The site on this Pseudomonas Sel1 repeat family protein poses a mixed chemical problem. Its helices present aromatic and aliphatic side chains that a binder must cover, while nearby arginines need polar partners or access to water. The binder here is a nanobody of 114 residues. All structures and binding effects below come from computation, and none is an experimental measurement.

Target sequence: MKFRTNSSSVTPSGSPAEAPKKRFSLRVAIWLLDNPRLGTNPSIKHVAGHLLKQPARQGVVLAQSRLGQLMCRDCGSKRDQRIGQALLRNAARAGDESAQQELNKIED

Starting nanobody: QVQLVETGGGLVQPGGSLRLSCTASGFTFSNYLMTWYRQAPGKQRELVAVIDHDGSSTNYTDSVRGRFTISRDNTKNMVYLQMNSLKPEDTAVYYCNVLPGNSWGQGTQVTVSS

The two are predicted to dock like this:
């Protein structure tokens, strides 16, 4: 077994001391999703979703909004849709307009 | 079995430059975003730079923007990090990886010291 992360106590770190790493990972995810060439690619969406999980778990509203949108739009499972909607509700409650707009589309 | 071999580290004075190289194998290199991470003593590994599949788009953490340049050569399965204007706070072990990735090479040590 290598010294490095395998089942990753590093990646899912929810510690506030990880704020700079969380912010860059969030910025990378947004950069990927907002790129008109890259953001429509399913593999890129998967990478972005991976990067958004930790910030979303830590309560970062933008991460909850964007991950919720990905899970509702691009995952076919009912479980992912329920998790995505919960993330969107949390973000909308915090004032995120994109999350509220997405919820309005789904709940119609 | 992703294999990543980092080279090019060393001891350099503040203001100096180094070019790191990463040789990748065990996967279709051109299908993946590539990254550089670094880990300073006692700290968590942090993402430093990202490059897209064909090298046309890049991004950097704020502390290295304007000083570091990531590039790739898909014909050689290599990714590079050109590090200019090095500072003592850049001292770390540097690692390349795919994004996302959970296999790590040995890394290459960069030490910036007077």

Numbering runs sequentially along each chain rather than by an antibody scheme, and every replacement is in the binder. At the start, binder Leu47, Asn59 and Thr61 surround target Phe24, while binder Val50 covers target Val28 and Trp31. Binder Asp52 and Asp54 form salt bridges with target Arg37, and binder Asp62 forms one with target Arg27. This design is the current lead until another outperforms it.

The p.Leu33His + p.Pro100Tyr + p.Asn102Ser design is predicted to bind far worse than the start. In the lead, CDR1 Leu33 rests against target Leu32, CDR3 Pro100 meets target Val47, and binder Asn102 only grazes target Thr5. The variant cannot be placed reliably, so its contacts are unknown. A polar ring at 33 and a bulky one at 100 may both fit poorly against these aliphatic partners.

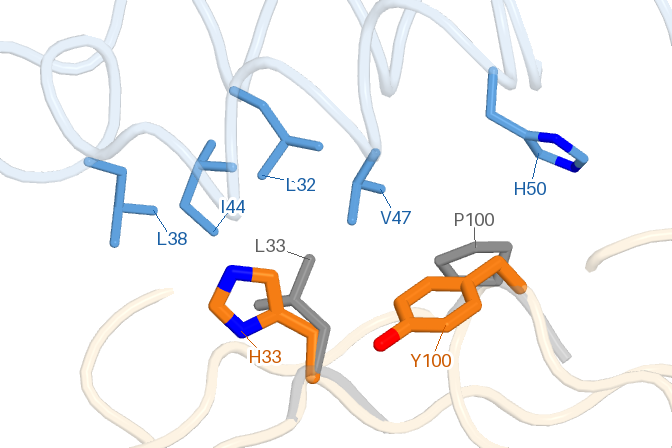
p.Pro100Tyr and p.Leu33His, overlaid on the earlier pose near target Leu32 and Val47, with old side chains gray, new ones orange and target residues blue. The close-ups each come from a single predicted structure, whose polar contacts are dashed; the text goes by what most predictions agree on, which may be fewer bonds.

The computed outcome of p.Leu33Phe + p.Pro100Met is a less stable complex. Both new side chains are hydrophobic, yet no dependable arrangement emerges to replace the contacts with target Leu32 and Val47. Shape may therefore matter as well as hydrophobicity at one or both positions.

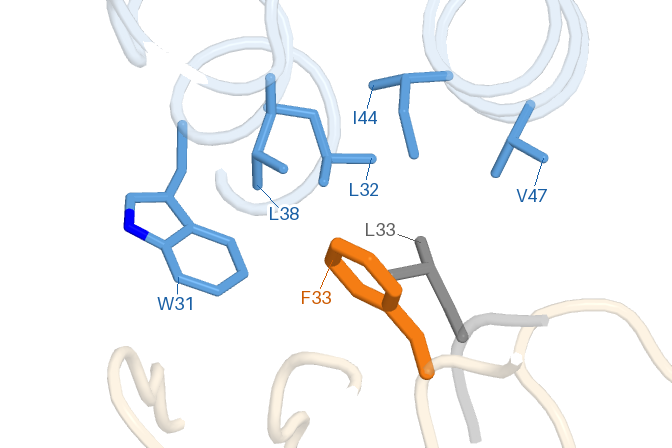
p.Leu33Phe beside target Trp31, Leu32 and Leu38.

For p.Asn59Arg + p.Leu99Arg, the predicted binding outlook is strongly negative. CDR2 Asn59 lies against target Phe24 and CDR3 Leu99 against target Val47, but the variant's position is uncertain. One plausible cost is bringing a charged guanidinium group onto the nonpolar surface that leucine covers.

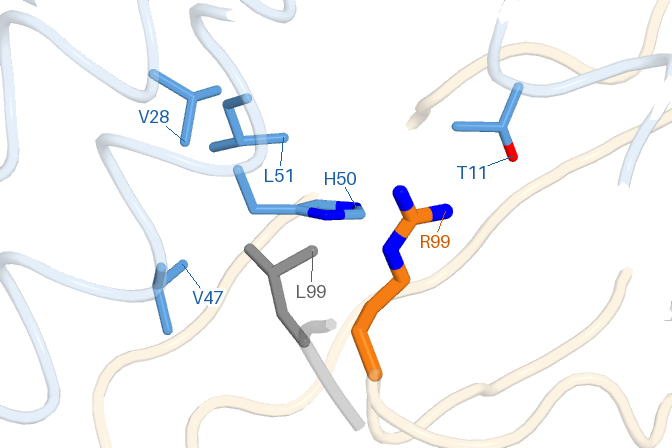
p.Leu99Arg, overlaid on the earlier pose near target Val28, Val47 and Leu51.

Modelled engagement of the target wanes with p.Val50Thr + p.Asp54Pro. Threonine keeps the shape of CDR2 Val50 but offers a hydroxyl to target Val28 and Trp31. Proline removes the charge that pairs with target Arg37 and constrains the loop. Without a trustworthy pose, either could be responsible.

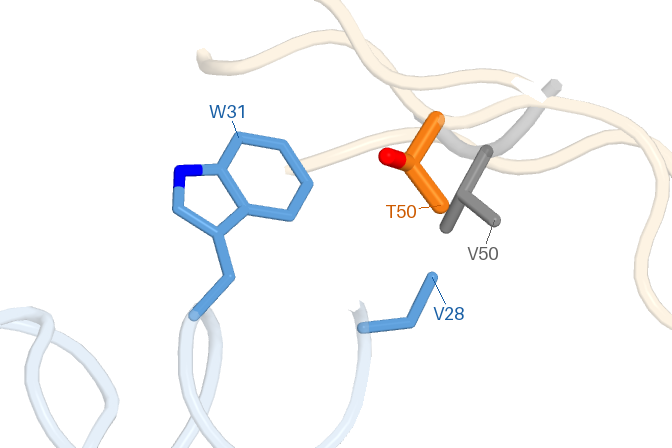
p.Val50Thr beside target Val28 and Trp31.

Under p.Asn59Lys + p.Pro100Glu, the interface is predicted to become stronger. The binder shifts, and Lys59 keeps the contact with target Phe24 while adding Trp31, although its charge lies near target Arg27. Binder Glu100 retains target Val47, reaches Leu51 and hydrogen-bonds to His50. Both side chains seem to use their methylene groups as hydrophobic surface, though their separate contributions are unknown. This design becomes the current lead, with binder Leu33 now against target Trp31.

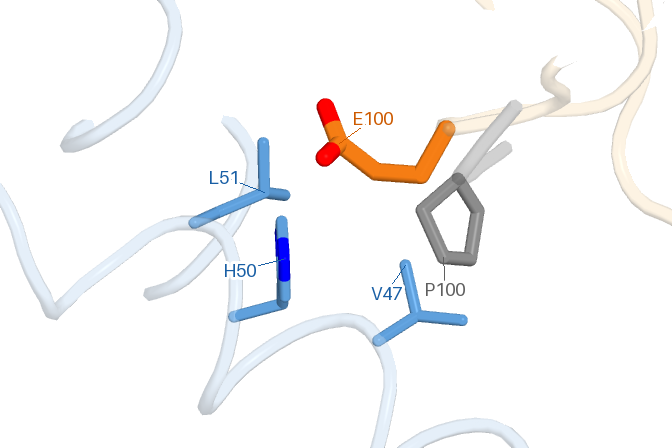
p.Pro100Glu beside target Val47, His50 and Leu51.

The p.Leu33Asn + p.Lys59Pro design is expected to bind much more weakly than this lead. It has no reliable placement. Asparagine puts a polar amide where binder Leu33 covers target Trp31, and proline probably cannot span target Phe24 and Trp31 as lysine does. Proline could also distort the binder's strand.

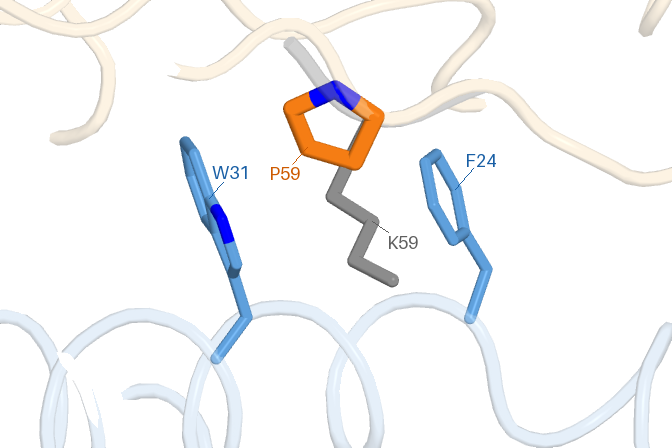
p.Lys59Pro, overlaid on the earlier pose near target Phe24 and Trp31.

The predicted outcome of p.Asp54His + p.Ser57Glu + p.Thr58Ser, all in CDR2, is a more stable complex. Like the serine before it, Glu57 lies against target Trp31, but it adds a hydrogen bond to target Asn35 and a salt bridge with Arg37. Binder Asp54 has no lasting contact in the lead, nor does His54 here. The faint touch of binder Thr58 on target Trp31 disappears, as does the contact of binder Val50 with that ring. Glu57 is the likeliest contributor, though it is not tested alone, and all three replacements pass into the current lead.

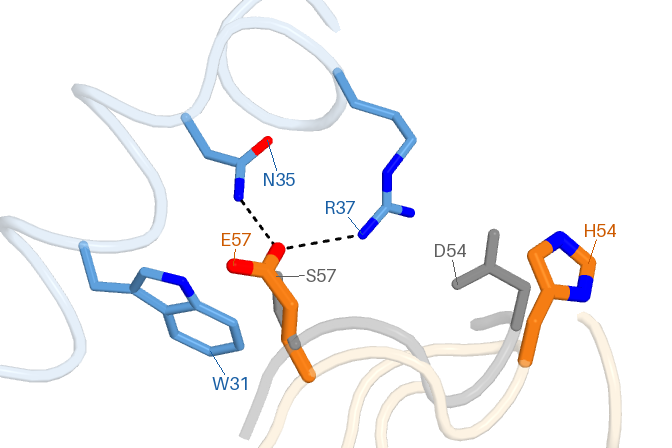
p.Ser57Glu and p.Asp54His near target Trp31, Asn35 and Arg37.

With p.Lys59Arg + p.Leu99Arg + p.Glu100Asp, the computed outlook for binding is sharply negative. Binder Arg59 preserves the contacts with target Phe24 and Trp31, but Arg99 only brushes target Ser43 and Val47. The shorter Asp100 leaves target Val47 and Leu51 for His46, with a backbone hydrogen bond to His50.

The binder also moves, gaining contacts with target Ser43, Ile44 and Val28. It loses the salt bridge from its Asp52 to target Arg37, and hydrogen bonds from its Glu57 to target Asn35 and its Tyr60 to target Arg27. Changes in CDR3 may thus unsettle distant parts of the interface.

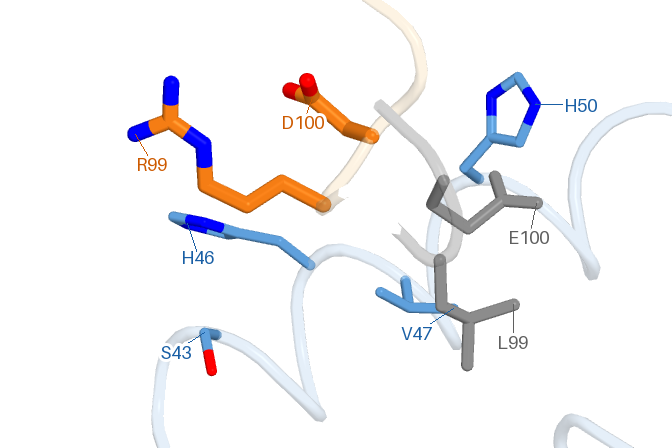
p.Glu100Asp and p.Leu99Arg near target Ser43, His46, Val47 and His50, with the old binder overlaid on the new pose.

Predicted engagement falls steeply with p.Leu33Ser + p.Leu99Val. Both replacements shorten a leucine, one facing target Trp31 and the other Val47, and the model finds no convincing pose. Valine is still nonpolar, so any cost at 99 would likely reflect reach or branching, while serine gives up hydrophobicity as well.

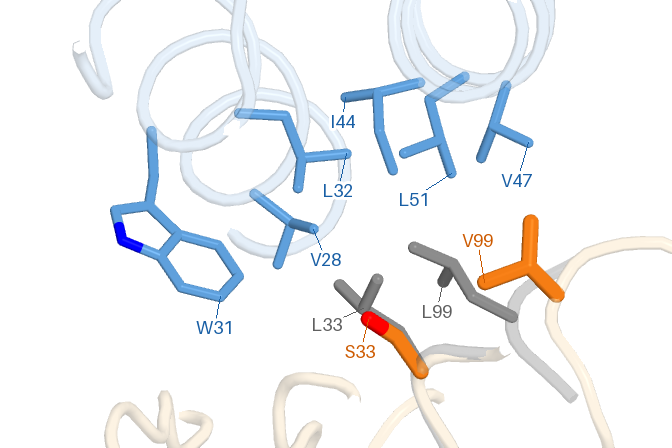
p.Leu99Val and p.Leu33Ser, overlaid on the earlier pose near target Trp31, Leu32 and Val47.

Under p.Asp52Gln + p.Leu99His + p.Glu100Phe, the modelled interface becomes far weaker. Glutamine lacks the charge for the salt bridge with target Arg37. In CDR3, rings replace the flexible chains lying on target Val47, and phenylalanine cannot hydrogen-bond to target His50. The binding geometry is unresolved, so these remain possible causes.

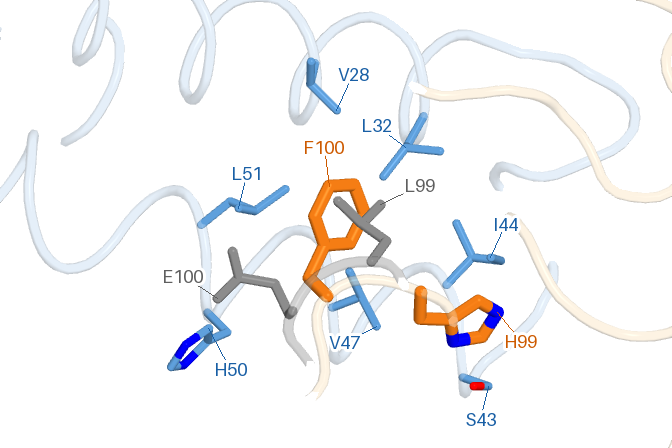
p.Glu100Phe and p.Leu99His near target Val47, His50 and Leu51.

The p.Leu33His + p.Lys59Glu + p.Glu100Thr design is predicted to bind far less well. Glutamate at 59 might seem suited to nearby target Arg27, but this combination yields no credible pose. It alters both binder Leu33 and Lys59 against target Trp31, and threonine is probably too short to reproduce the reach of Glu100 to target Leu51 and His50.

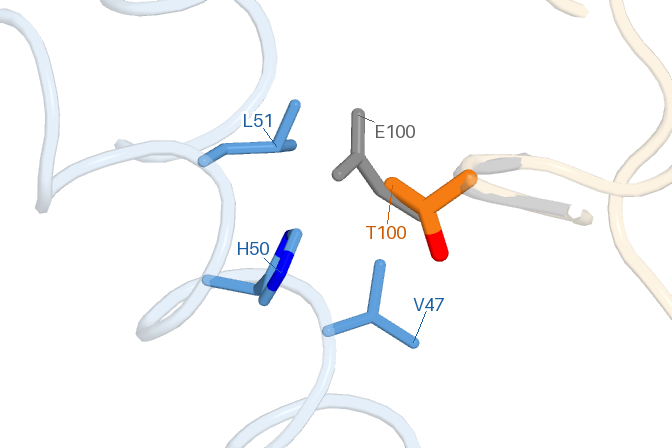
p.Glu100Thr, overlaid on the earlier pose near target Val47, His50 and Leu51.

The computed outcome of p.His53Asp + p.Ser56Tyr is a stabilized complex. CDR2 His53 only skims target Leu38 and Ile44, whereas Asp53 forms a salt bridge with target Arg37. Binder Ser56 hydrogen-bonds to that arginine, but Tyr56 hardly meets it, and binder Glu57 loses its salt bridge there too. Meanwhile, binder Leu33 gains target Leu38, and binder Val50 and Asp52 settle against target Trp31. The benefit may come from the new charge pairing together with this fuller packing. Both replacements enter the current lead.

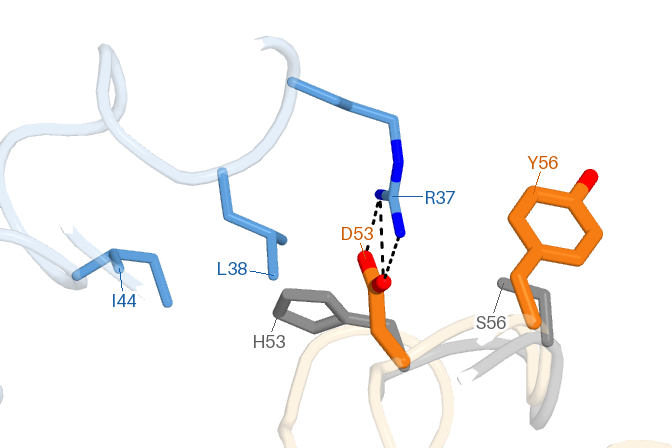
p.His53Asp and p.Ser56Tyr near target Arg37, Leu38 and Ile44.

For p.Val50Pro + p.Tyr56Asp, the expected binding outlook is heavily negative. No reliable complex shows whether Asp56 could improve on the slight contact of Tyr56 with target Arg37. Proline replaces the valine covering target Val28 and Trp31 and removes a backbone NH, which could disturb both packing and local structure.

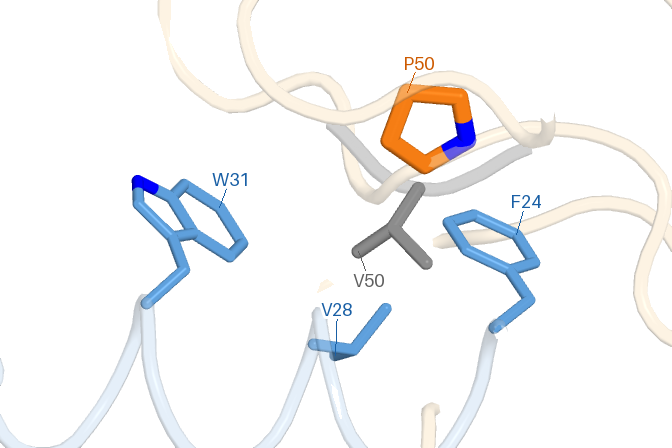
p.Val50Pro, overlaid on the earlier pose near target Phe24, Val28 and Trp31.

Modelled engagement drops greatly with p.Val50His + p.Tyr56Glu + p.Lys59Val. The variant's placement is again uncertain. Histidine is larger and more polar than the valine facing target Val28 and Trp31, while valine at 59 lacks lysine's reach across target Phe24 and Trp31. These changes could mask any benefit from an acid near target Arg37.

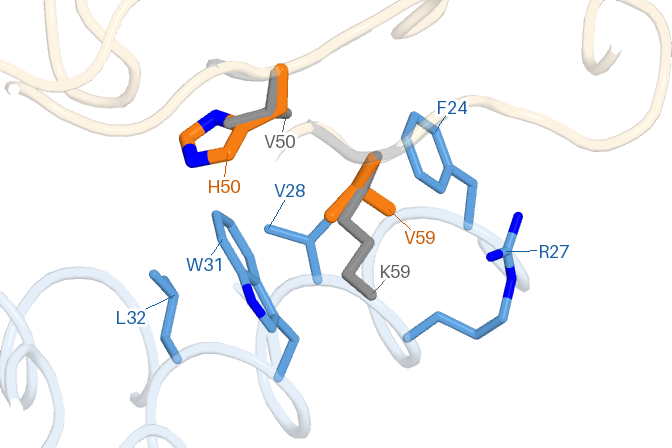
p.Lys59Val and p.Val50His, overlaid on the earlier pose near target Phe24, Val28 and Trp31.

Under p.Leu33Asn + p.Asp53Glu, the interface is predicted to weaken greatly. Glutamate keeps the charge that pairs with target Arg37 but extends it farther. Asparagine replaces the leucine now covering target Trp31 and Leu38. That seems the more disruptive change, although the lack of a dependable pose leaves the question open.

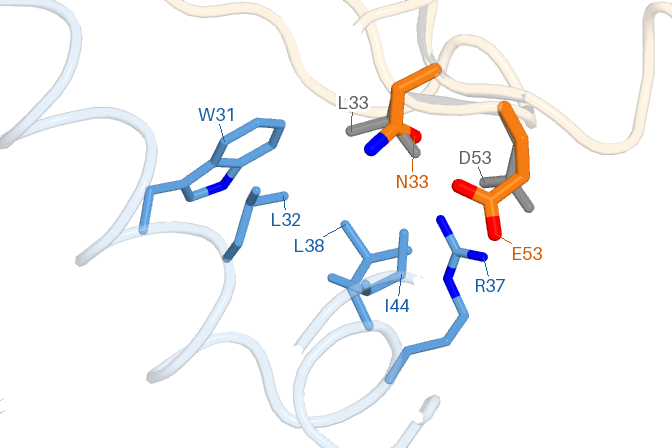
p.Leu33Asn and p.Asp53Glu, overlaid on the earlier pose near target Trp31, Arg37 and Leu38.

The p.Leu33Lys + p.Asp52Tyr + p.Glu100Arg design is expected to bind much worse. Lysine brings charge to the nonpolar contact with target Trp31 and Leu38, tyrosine removes an acid paired with target Arg37, and arginine adds bulk and reverses the charge beside target Val47 and Leu51. The model cannot position the variant with confidence, and the individual costs are unknown.

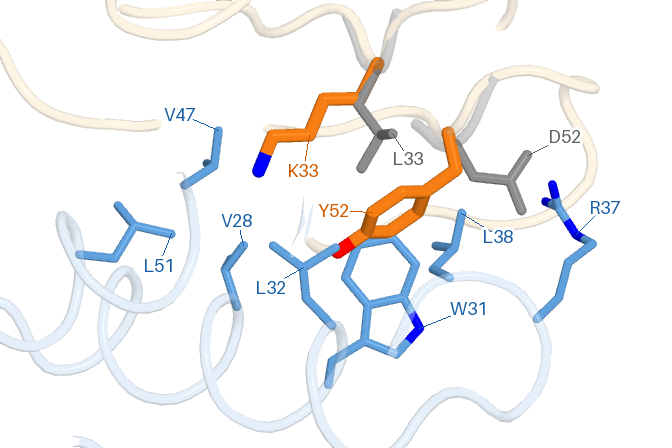
p.Leu33Lys and p.Asp52Tyr, overlaid on the earlier pose near target Trp31, Arg37 and Leu38.

The best design overall is therefore the current lead, p.His53Asp + p.Asp54His + p.Ser56Tyr + p.Ser57Glu + p.Thr58Ser + p.Asn59Lys + p.Pro100Glu. It is predicted to bind far better than the start, with a confidently modelled interface.

Final nanobody: QVQLVETGGGLVQPGGSLRLSCTASGFTFSNYLMTWYRQAPGKQRELVAVIDDHGYESKYTDSVRGRFTISRDNTKNMVYLQMNSLKPEDTAVYYCNVLEGNSWGQGTQVTVSS

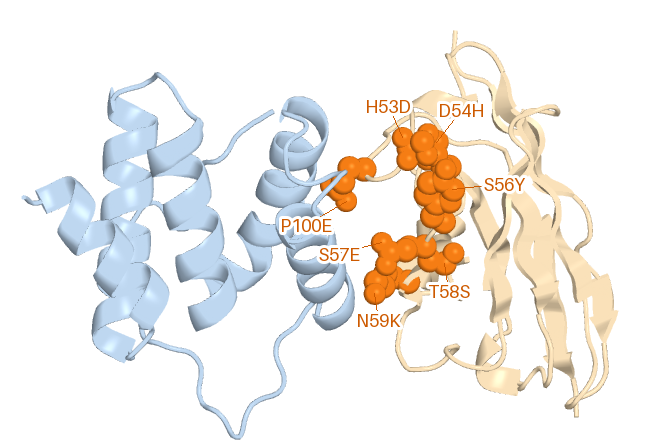
The whole final complex, with the target pale blue, the binder pale orange and side chains that differ from the start as orange spheres.

The predictions favor aliphatic side chains over this target's hydrophobic surface: binder Leu33 on target Trp31 and Leu38, binder Val50 on target Val28 and Trp31, and binder Leu99 on target Val47. They favor acids at binder positions 52 and 53 for target Arg37, with binder His54 resting alongside it.

Long chains with charged tips appear to suit the other key positions. Binder Glu57 hydrogen-bonds to target Trp31 and Asn35, binder Lys59 spans target Phe24 and Trp31, and binder Glu100 covers target Val47 and Leu51, though its hydrogen bond to target His50 is absent from the final model.

The framework contacts are worth keeping, although they are never varied: binder Leu47 and Thr61 meet target Phe24, and binder Tyr60 and Asp62 hold target Arg27. Because replacements always come in groups, the warnings apply to combinations. The predictions disfavor those that put polar groups, rings or shorter chains at binder positions 33, 50 or 99, remove the acid at 52, or shorten Lys59 or Glu100.